The target is a putative zinc-finger domain-containing protein from an unclassified Candidatus Accumulibacter; the sequence used may be a single domain of it. The site is almost entirely helical and mixes nonpolar side chains with polar and charged ones.

Target sequence: MTCREVTLLLSQAQDRKLSTVQGVRLRLHLAICKGCANFSKQMDYLRQACRLFVAESRENDPAA

Starting design, a 93-residue minibinder: SKFEEEVQIKMLILQEKLMSLIRRLKSASKKEKRRLLREIIETIKEYVEQLAKIAPDYQRREFKNEAKKFARTIKEETGEEAAKELIEELDKQ

Folding the sequences together gives this model.
């Protein structure tokens, strides 16, 4: 897998269905490529922050 | 190179700062959450600035797109002005 392909996979939402071979290739790439590993971690943090604010908004809503 | 190493170190510091802010957000009061949100947005802006110095174009583009998605969601859910400012900054790049 190229760094470009890995970047696209990591940026796409949960639409991707990976075969076992693709999953192994992705994990191996992330283990050896610091740039892609850092990108993956930063993407995860952005998404985590977003989910926390959405969850808080729902908790503070009046009962439906 | 020394320049790239310095940028990478700054990016790691910003990444650790973002993680710390997210952890604090989970237990913060309403007032603290607004302050933490602004700090998170500023940290993202700084990270994008460092990323622009050394990252490949395709990686910069995808991260910028995700950061814009984040900012749009925050603006819609909270109305925070800082989120609008981030969108405008990312559009300039």

All structures and binding effects described here are computed predictions, not measurements. Each mutant makes one substitution in the current lead, meaning the best design so far, and is compared with it.

## Mutant 1: E66I

E66I replaces a glutamate in binder helix 3 that lies against target M43, L46 and R47 and forms a salt bridge with R47. Adding E66I to the binder is predicted to make binding weaker, so the starting design remains the current lead.

The isoleucine touches target Q14, M43 and L46 but not R47, and binder E62 loses contact with target L8. Isoleucine branches close to the backbone, and its shape may fit too poorly here to make up for the lost salt bridge.

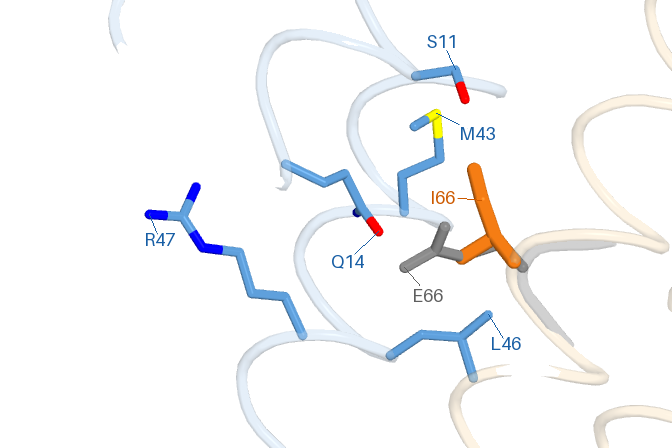
E66I, with the old side chain in gray, the new one in orange and target S11, Q14, M43, L46 and R47 in blue. The close-ups each come from a single predicted structure, whose polar contacts are dashed; some don't hold up in repeat predictions, and the text doesn't count them.

## Mutant 2: Y58D

Binder Y58, in helix 3, rests against target C3, R4 and T7. With Y58D on the binder, computed affinity falls far below that of the current lead, and the substitution is dropped.

The mutant cannot be placed reliably on the target, so its contacts are unknown. The aromatic ring probably supplies a broad contact surface that a short, charged aspartate cannot, even with an arginine nearby.

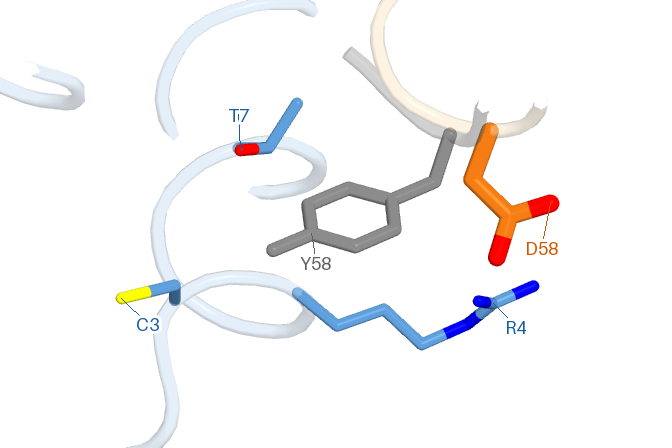
Y58D laid onto the earlier design's pose, beside target C3, R4 and T7.

## Mutant 3: R61Y

R61Y changes an arginine in binder helix 3 whose positive charge sits near that of target R4. As far as predicted binding goes, R61Y is neutral, and the current lead stands.

The tyrosine makes no lasting contact with the target. Removing the like-charge pair brings no clear gain, perhaps because flexible arginines in water repel each other only weakly.

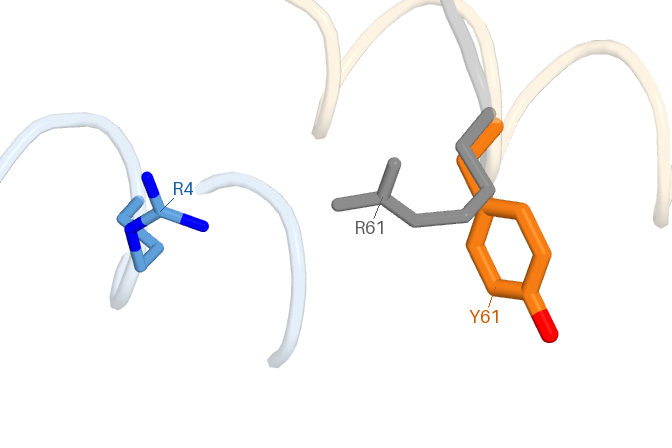
R61Y, shown with target R4.

## Mutant 4: L25V

L25V shortens a side chain in binder helix 1 that touches target L52 and F53. With L25V in place, modelled binding is stronger than for the current lead, and the substitution is carried forward.

Valine keeps the same partners, while binder K33 loses its salt bridge to target E56. The smaller side chain may let the helices sit together more comfortably, but the contacts alone do not explain the gain.

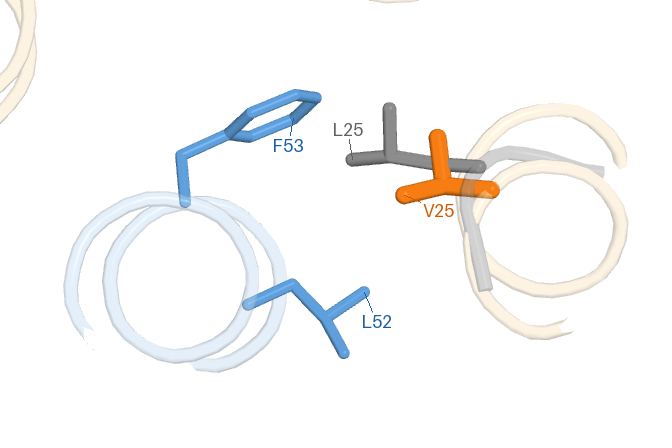
L25V, shown with target L52 and F53.

## Mutant 5: S20N

Binder S20, in helix 1, has no consistent contact with the target. Consider S20N, which tends to leave predicted binding alone and is not kept.

Asparagine finds no partner on the target either, as might be expected of a polar exchange outside the interface.

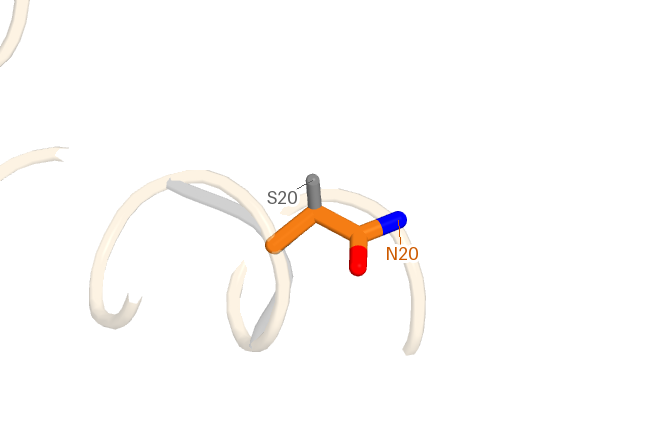
S20N, with no target residue close enough to be drawn.

## Mutant 6: E62Y

Binder E62, in helix 3, lies against target T7 and S11 and hydrogen-bonds to S11. Adding E62Y to the binder is expected to weaken binding, so the glutamate stays.

Tyrosine still touches target T7 and S11, reaches F39 and M43, and hydrogen-bonds to R47, but the bond to S11 is gone. Binder I22 gains target L52, while binder E66 loses target L46. The added contacts apparently do not repay the loss of the glutamate's polar fit.

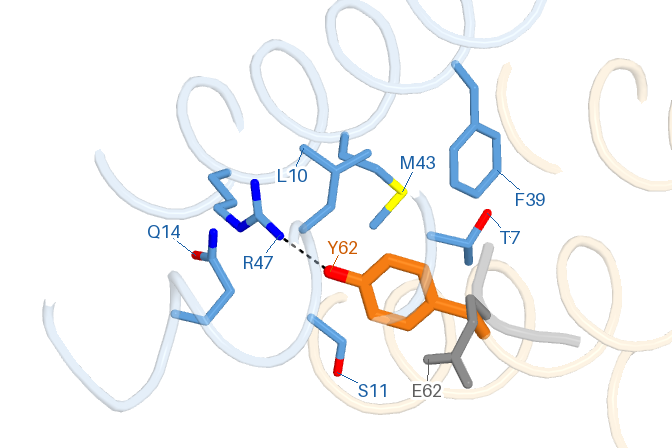
E62Y among target residues including T7, S11, F39, M43 and R47.

## Mutant 7: R61H

R61H replaces the binder's helix 3 arginine near target R4 with histidine. For this variant, computed affinity roughly matches the current lead, which is retained.

Histidine, mostly uncharged at neutral pH, makes no stable target contact. Together with R61Y, this suggests that the neighboring positive charges cost little.

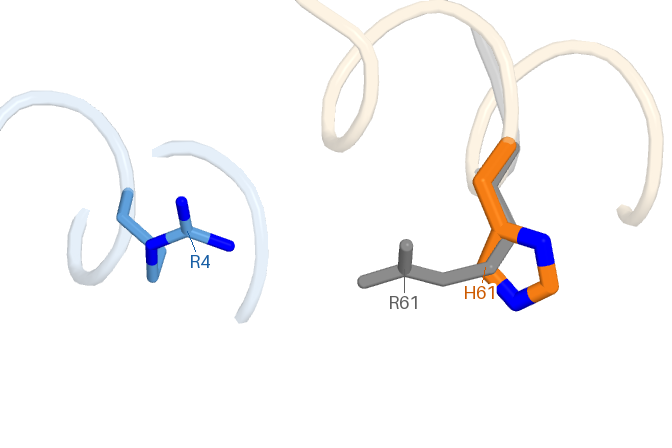
R61H, shown with target R4.

## Mutant 8: K30V

K30V alters a lysine in binder helix 2 that only grazes target E56 and N60. For binding the target, K30V is predicted to be neutral, and it is left out.

Valine has no persistent contact with the target. The lysine's glancing contacts seem to contribute little, despite the acidic residue nearby.

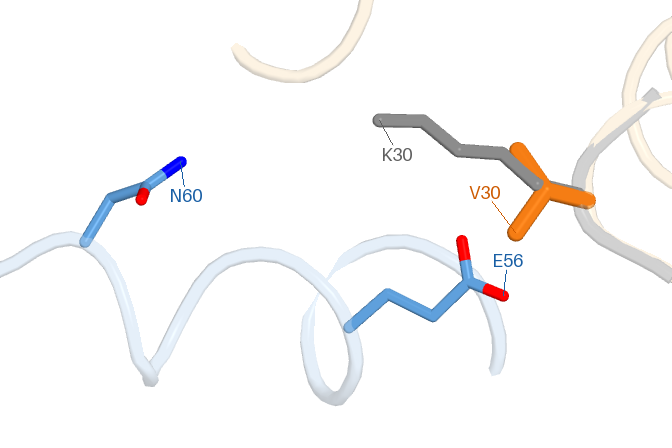
K30V, shown with target E56 and N60.

## Mutant 9: L18S

Binder L18, in helix 1, sits against the ring of target Y45. With L18S in place, predicted binding is far weaker than for the current lead, so leucine is kept.

No dependable bound arrangement emerges for this mutant. A small, polar serine probably leaves a hydrophobic surface uncovered, and it may also destabilize the binder's helix.

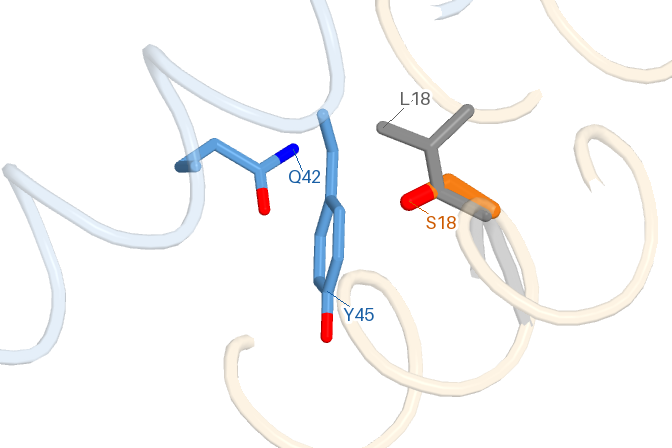
L18S laid onto the earlier design's pose, beside target Q42 and Y45.

## Mutant 10: L37F

Binder L37, in helix 2, contacts target F53. Consider L37F, which tends to worsen modelled binding and is not adopted.

Phenylalanine touches target L52 as well as F53. Binder K33 regains its salt bridge to target E56 and binder T78 meets target F53, but binder V25 loses F53 and binder E77 loses its hydrogen bond to target S57. The larger ring may crowd the other binder residues gathered around F53.

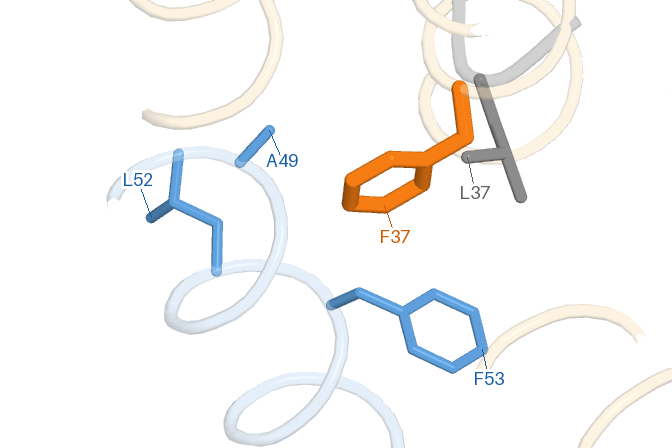
L37F, shown with target A49, L52 and F53.

## Mutant 11: E62F

E62F puts phenylalanine in place of the binder's helix 3 glutamate that touches target T7 and hydrogen-bonds to S11. Adding E62F is predicted to make binding weaker, and the current lead is unchanged.

The ring contacts target T7, L10, S11, F39 and M43 but cannot form the hydrogen bond. Among other shifts, binder E66 gains a hydrogen bond to target Q14 while losing its L46 contact and R47 salt bridge. As with tyrosine, a wider footprint seems a poor trade for specific polar interactions.

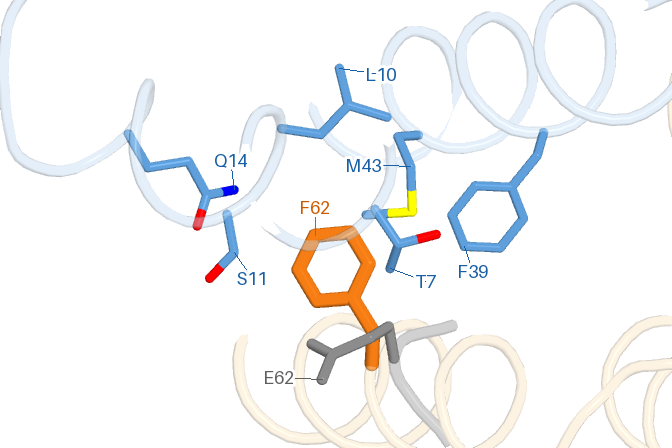
E62F among target T7, L10, S11, Q14, F39 and M43.

## Mutant 12: L37T

L37T puts a smaller, more polar residue in binder helix 2, where leucine meets target F53. This variant's computed affinity is higher than the current lead's, making L25V/L37T the new lead.

Threonine only brushes target F53, and the binder shifts on the target. Binder Q15 trades its contacts with target N38 and K41 for a backbone hydrogen bond to Y45. Binder M19 gains target A49, and binder I22 leaves target Y45 and picks up L52. Given the L37F result, less bulk here plausibly lets helix 1 settle into a better position.

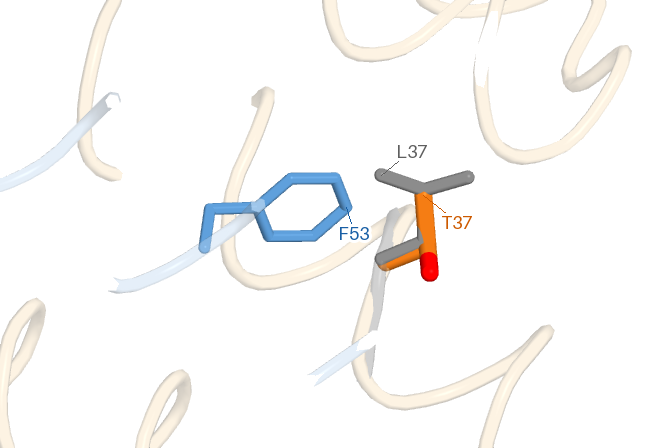
L37T beside target F53, with the old binder laid onto the new pose.

## Mutant 13: K33R

K33R changes a lysine in binder helix 2 that has no regular target contact in the current lead. As far as modelled binding goes, K33R is neutral, and it is not carried forward.

Arginine hydrogen-bonds to the backbone of target S57. At the edge of the interface, such a bond may do little more than replace one with water.

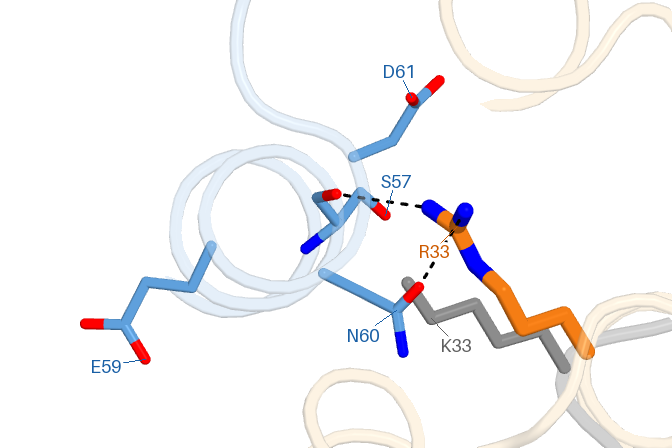
K33R, shown with target S57, E59, N60 and D61.

## Mutant 14: E66L

Binder E66, in helix 3, still lies against target M43, L46 and R47, with a salt bridge to R47. With E66L in place, binding is predicted to be stronger than for the current lead, which now becomes L25V/L37T/E66L.

Leucine keeps these neighbors without the salt bridge. Binder L18 gains target A49, binder F63 gains target L46, and binder K69 forms a salt bridge with target D15. Leucine probably suits this largely nonpolar patch, and it favors a helix and touches R47 where isoleucine does not. E66I is made in an earlier lead, however, so shape may not be the only difference.

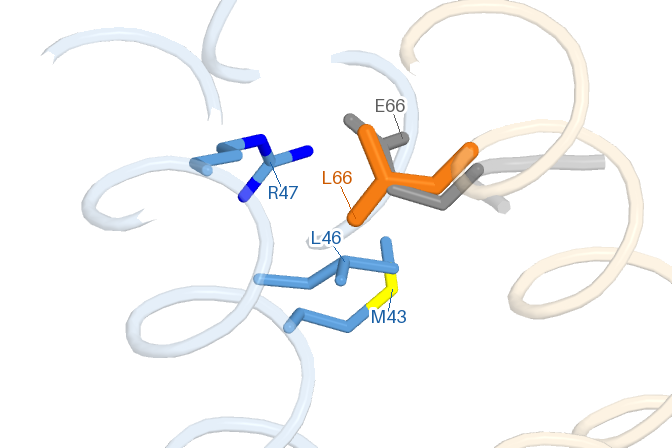
E66L, shown with target M43, L46 and R47.

## Mutant 15: K26R

Binder K26, in helix 1, now lies alongside target E56 and E59. Consider K26R, which is expected to leave binding much as it is; the lysine stays.

Arginine keeps those contacts and adds a salt bridge to target E56. The cost of drawing the charges out of water may cancel their attraction.

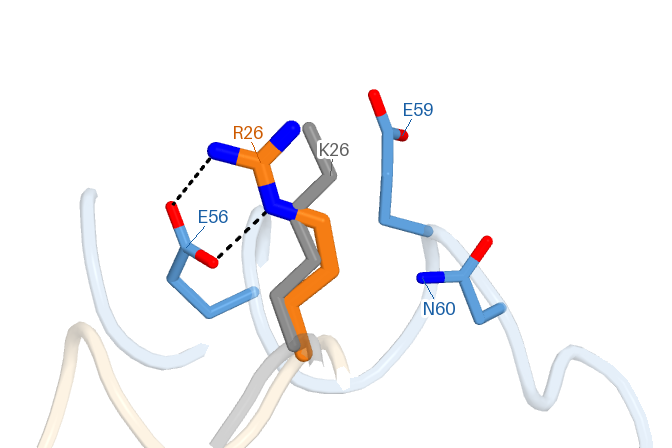
K26R, shown with target E56, E59 and N60.

## Mutant 16: E77K

E77K reverses the charge of a residue in binder helix 3 that touches target F53 and forms a salt bridge with target R58. Adding E77K should make little difference to predicted binding, and the current lead holds.

Lysine keeps the F53 contact but not the salt bridge. Binder V25 also loses target E56, and binder T78 loses target F53. These peripheral interactions appear dispensable.

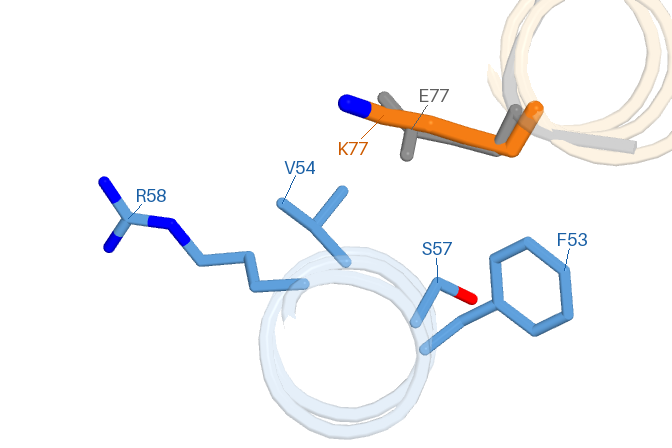
E77K, shown with target F53, V54, S57 and R58.

## Mutant 17: E62R

E62R reverses the charge in binder helix 3 where glutamate contacts target T7 and hydrogen-bonds to S11. The variant has lower computed affinity than the current lead and is set aside.

Arginine touches the same residues without the hydrogen bond. Binder Q59 gains target T7, while binder K69 loses its salt bridge to target D15. Tyrosine, phenylalanine and arginine all lose the bond to S11, which points to it as a likely reason glutamate is preferred.

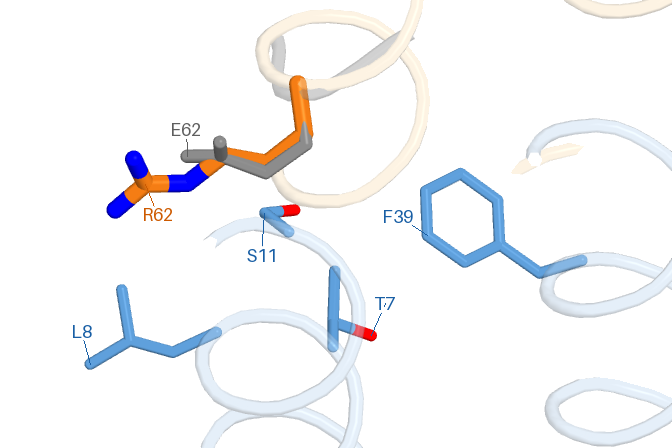
E62R, shown with target T7, L8, S11 and F39.

## Mutant 18: F63W

F63W enlarges a ring in binder helix 3 that nestles among target F39, Q42, M43 and L46. In terms of predicted binding, F63W is strongly detrimental, and phenylalanine is retained.

Tryptophan has the same neighbors, but binder L18 loses target A49 and the salt bridge between binder K69 and target D15 disappears. The bigger ring may wedge the surfaces apart, though these modest changes do not fully explain so large a drop.

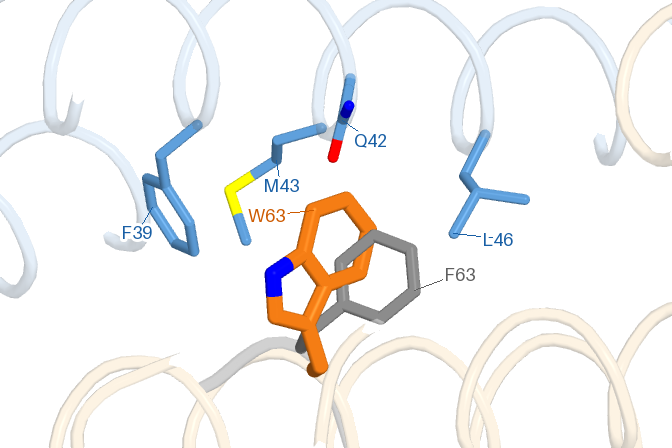
F63W among target F39, Q42, M43 and L46.

## Final design

The best design overall is L25V/L37T/E66L, which is predicted to bind far better than the starting design and has a confidently modelled interface.

Final sequence: SKFEEEVQIKMLILQEKLMSLIRRVKSASKKEKRRLTREIIETIKEYVEQLAKIAPDYQRREFKNLAKKFARTIKEETGEEAAKELIEELDKQ

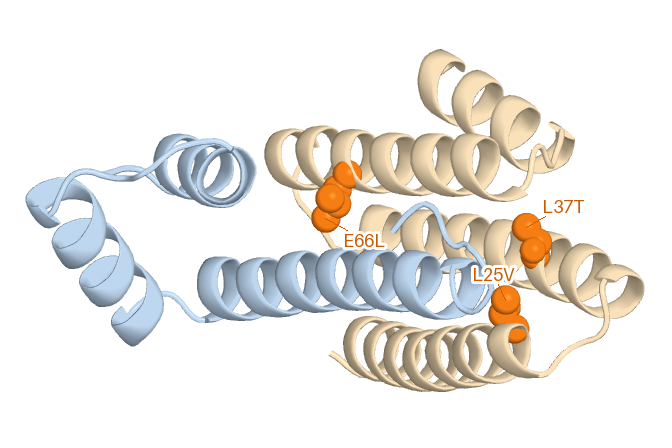
The final complex, with the target in pale blue, the binder in pale orange and the side chains changed by L25V/L37T/E66L as orange spheres.

## What this target wants

The predictions favor a hydrophobic face along the target helix running through F39, M43, Y45, L46, A49 and F53. Binder L18, M19 and I22 supply it from helix 1, and F63, L66, F70 and I74 from helix 3. Of the residues compared, leucine is favored at binder positions 18 and 66, and phenylalanine at 63. On the neighboring target surface, the predictions favor the ring of binder Y58 against target C3, R4 and T7, and binder E62 hydrogen-bonded to target S11. Near target L52 and F53, compact side chains do best: valine at binder position 25 and threonine at 37.

The models argue most strongly against a small polar or charged residue in place of binder L18 or Y58, and against tryptophan at 63. They also disfavor aromatic residues or arginine at 62, phenylalanine at 37 and isoleucine at 66. The substitutions tried at binder positions 20, 26, 30, 33, 61 and 77 hardly change predicted binding, so a close fit at the center appears to matter more than extra polar contacts at the rim.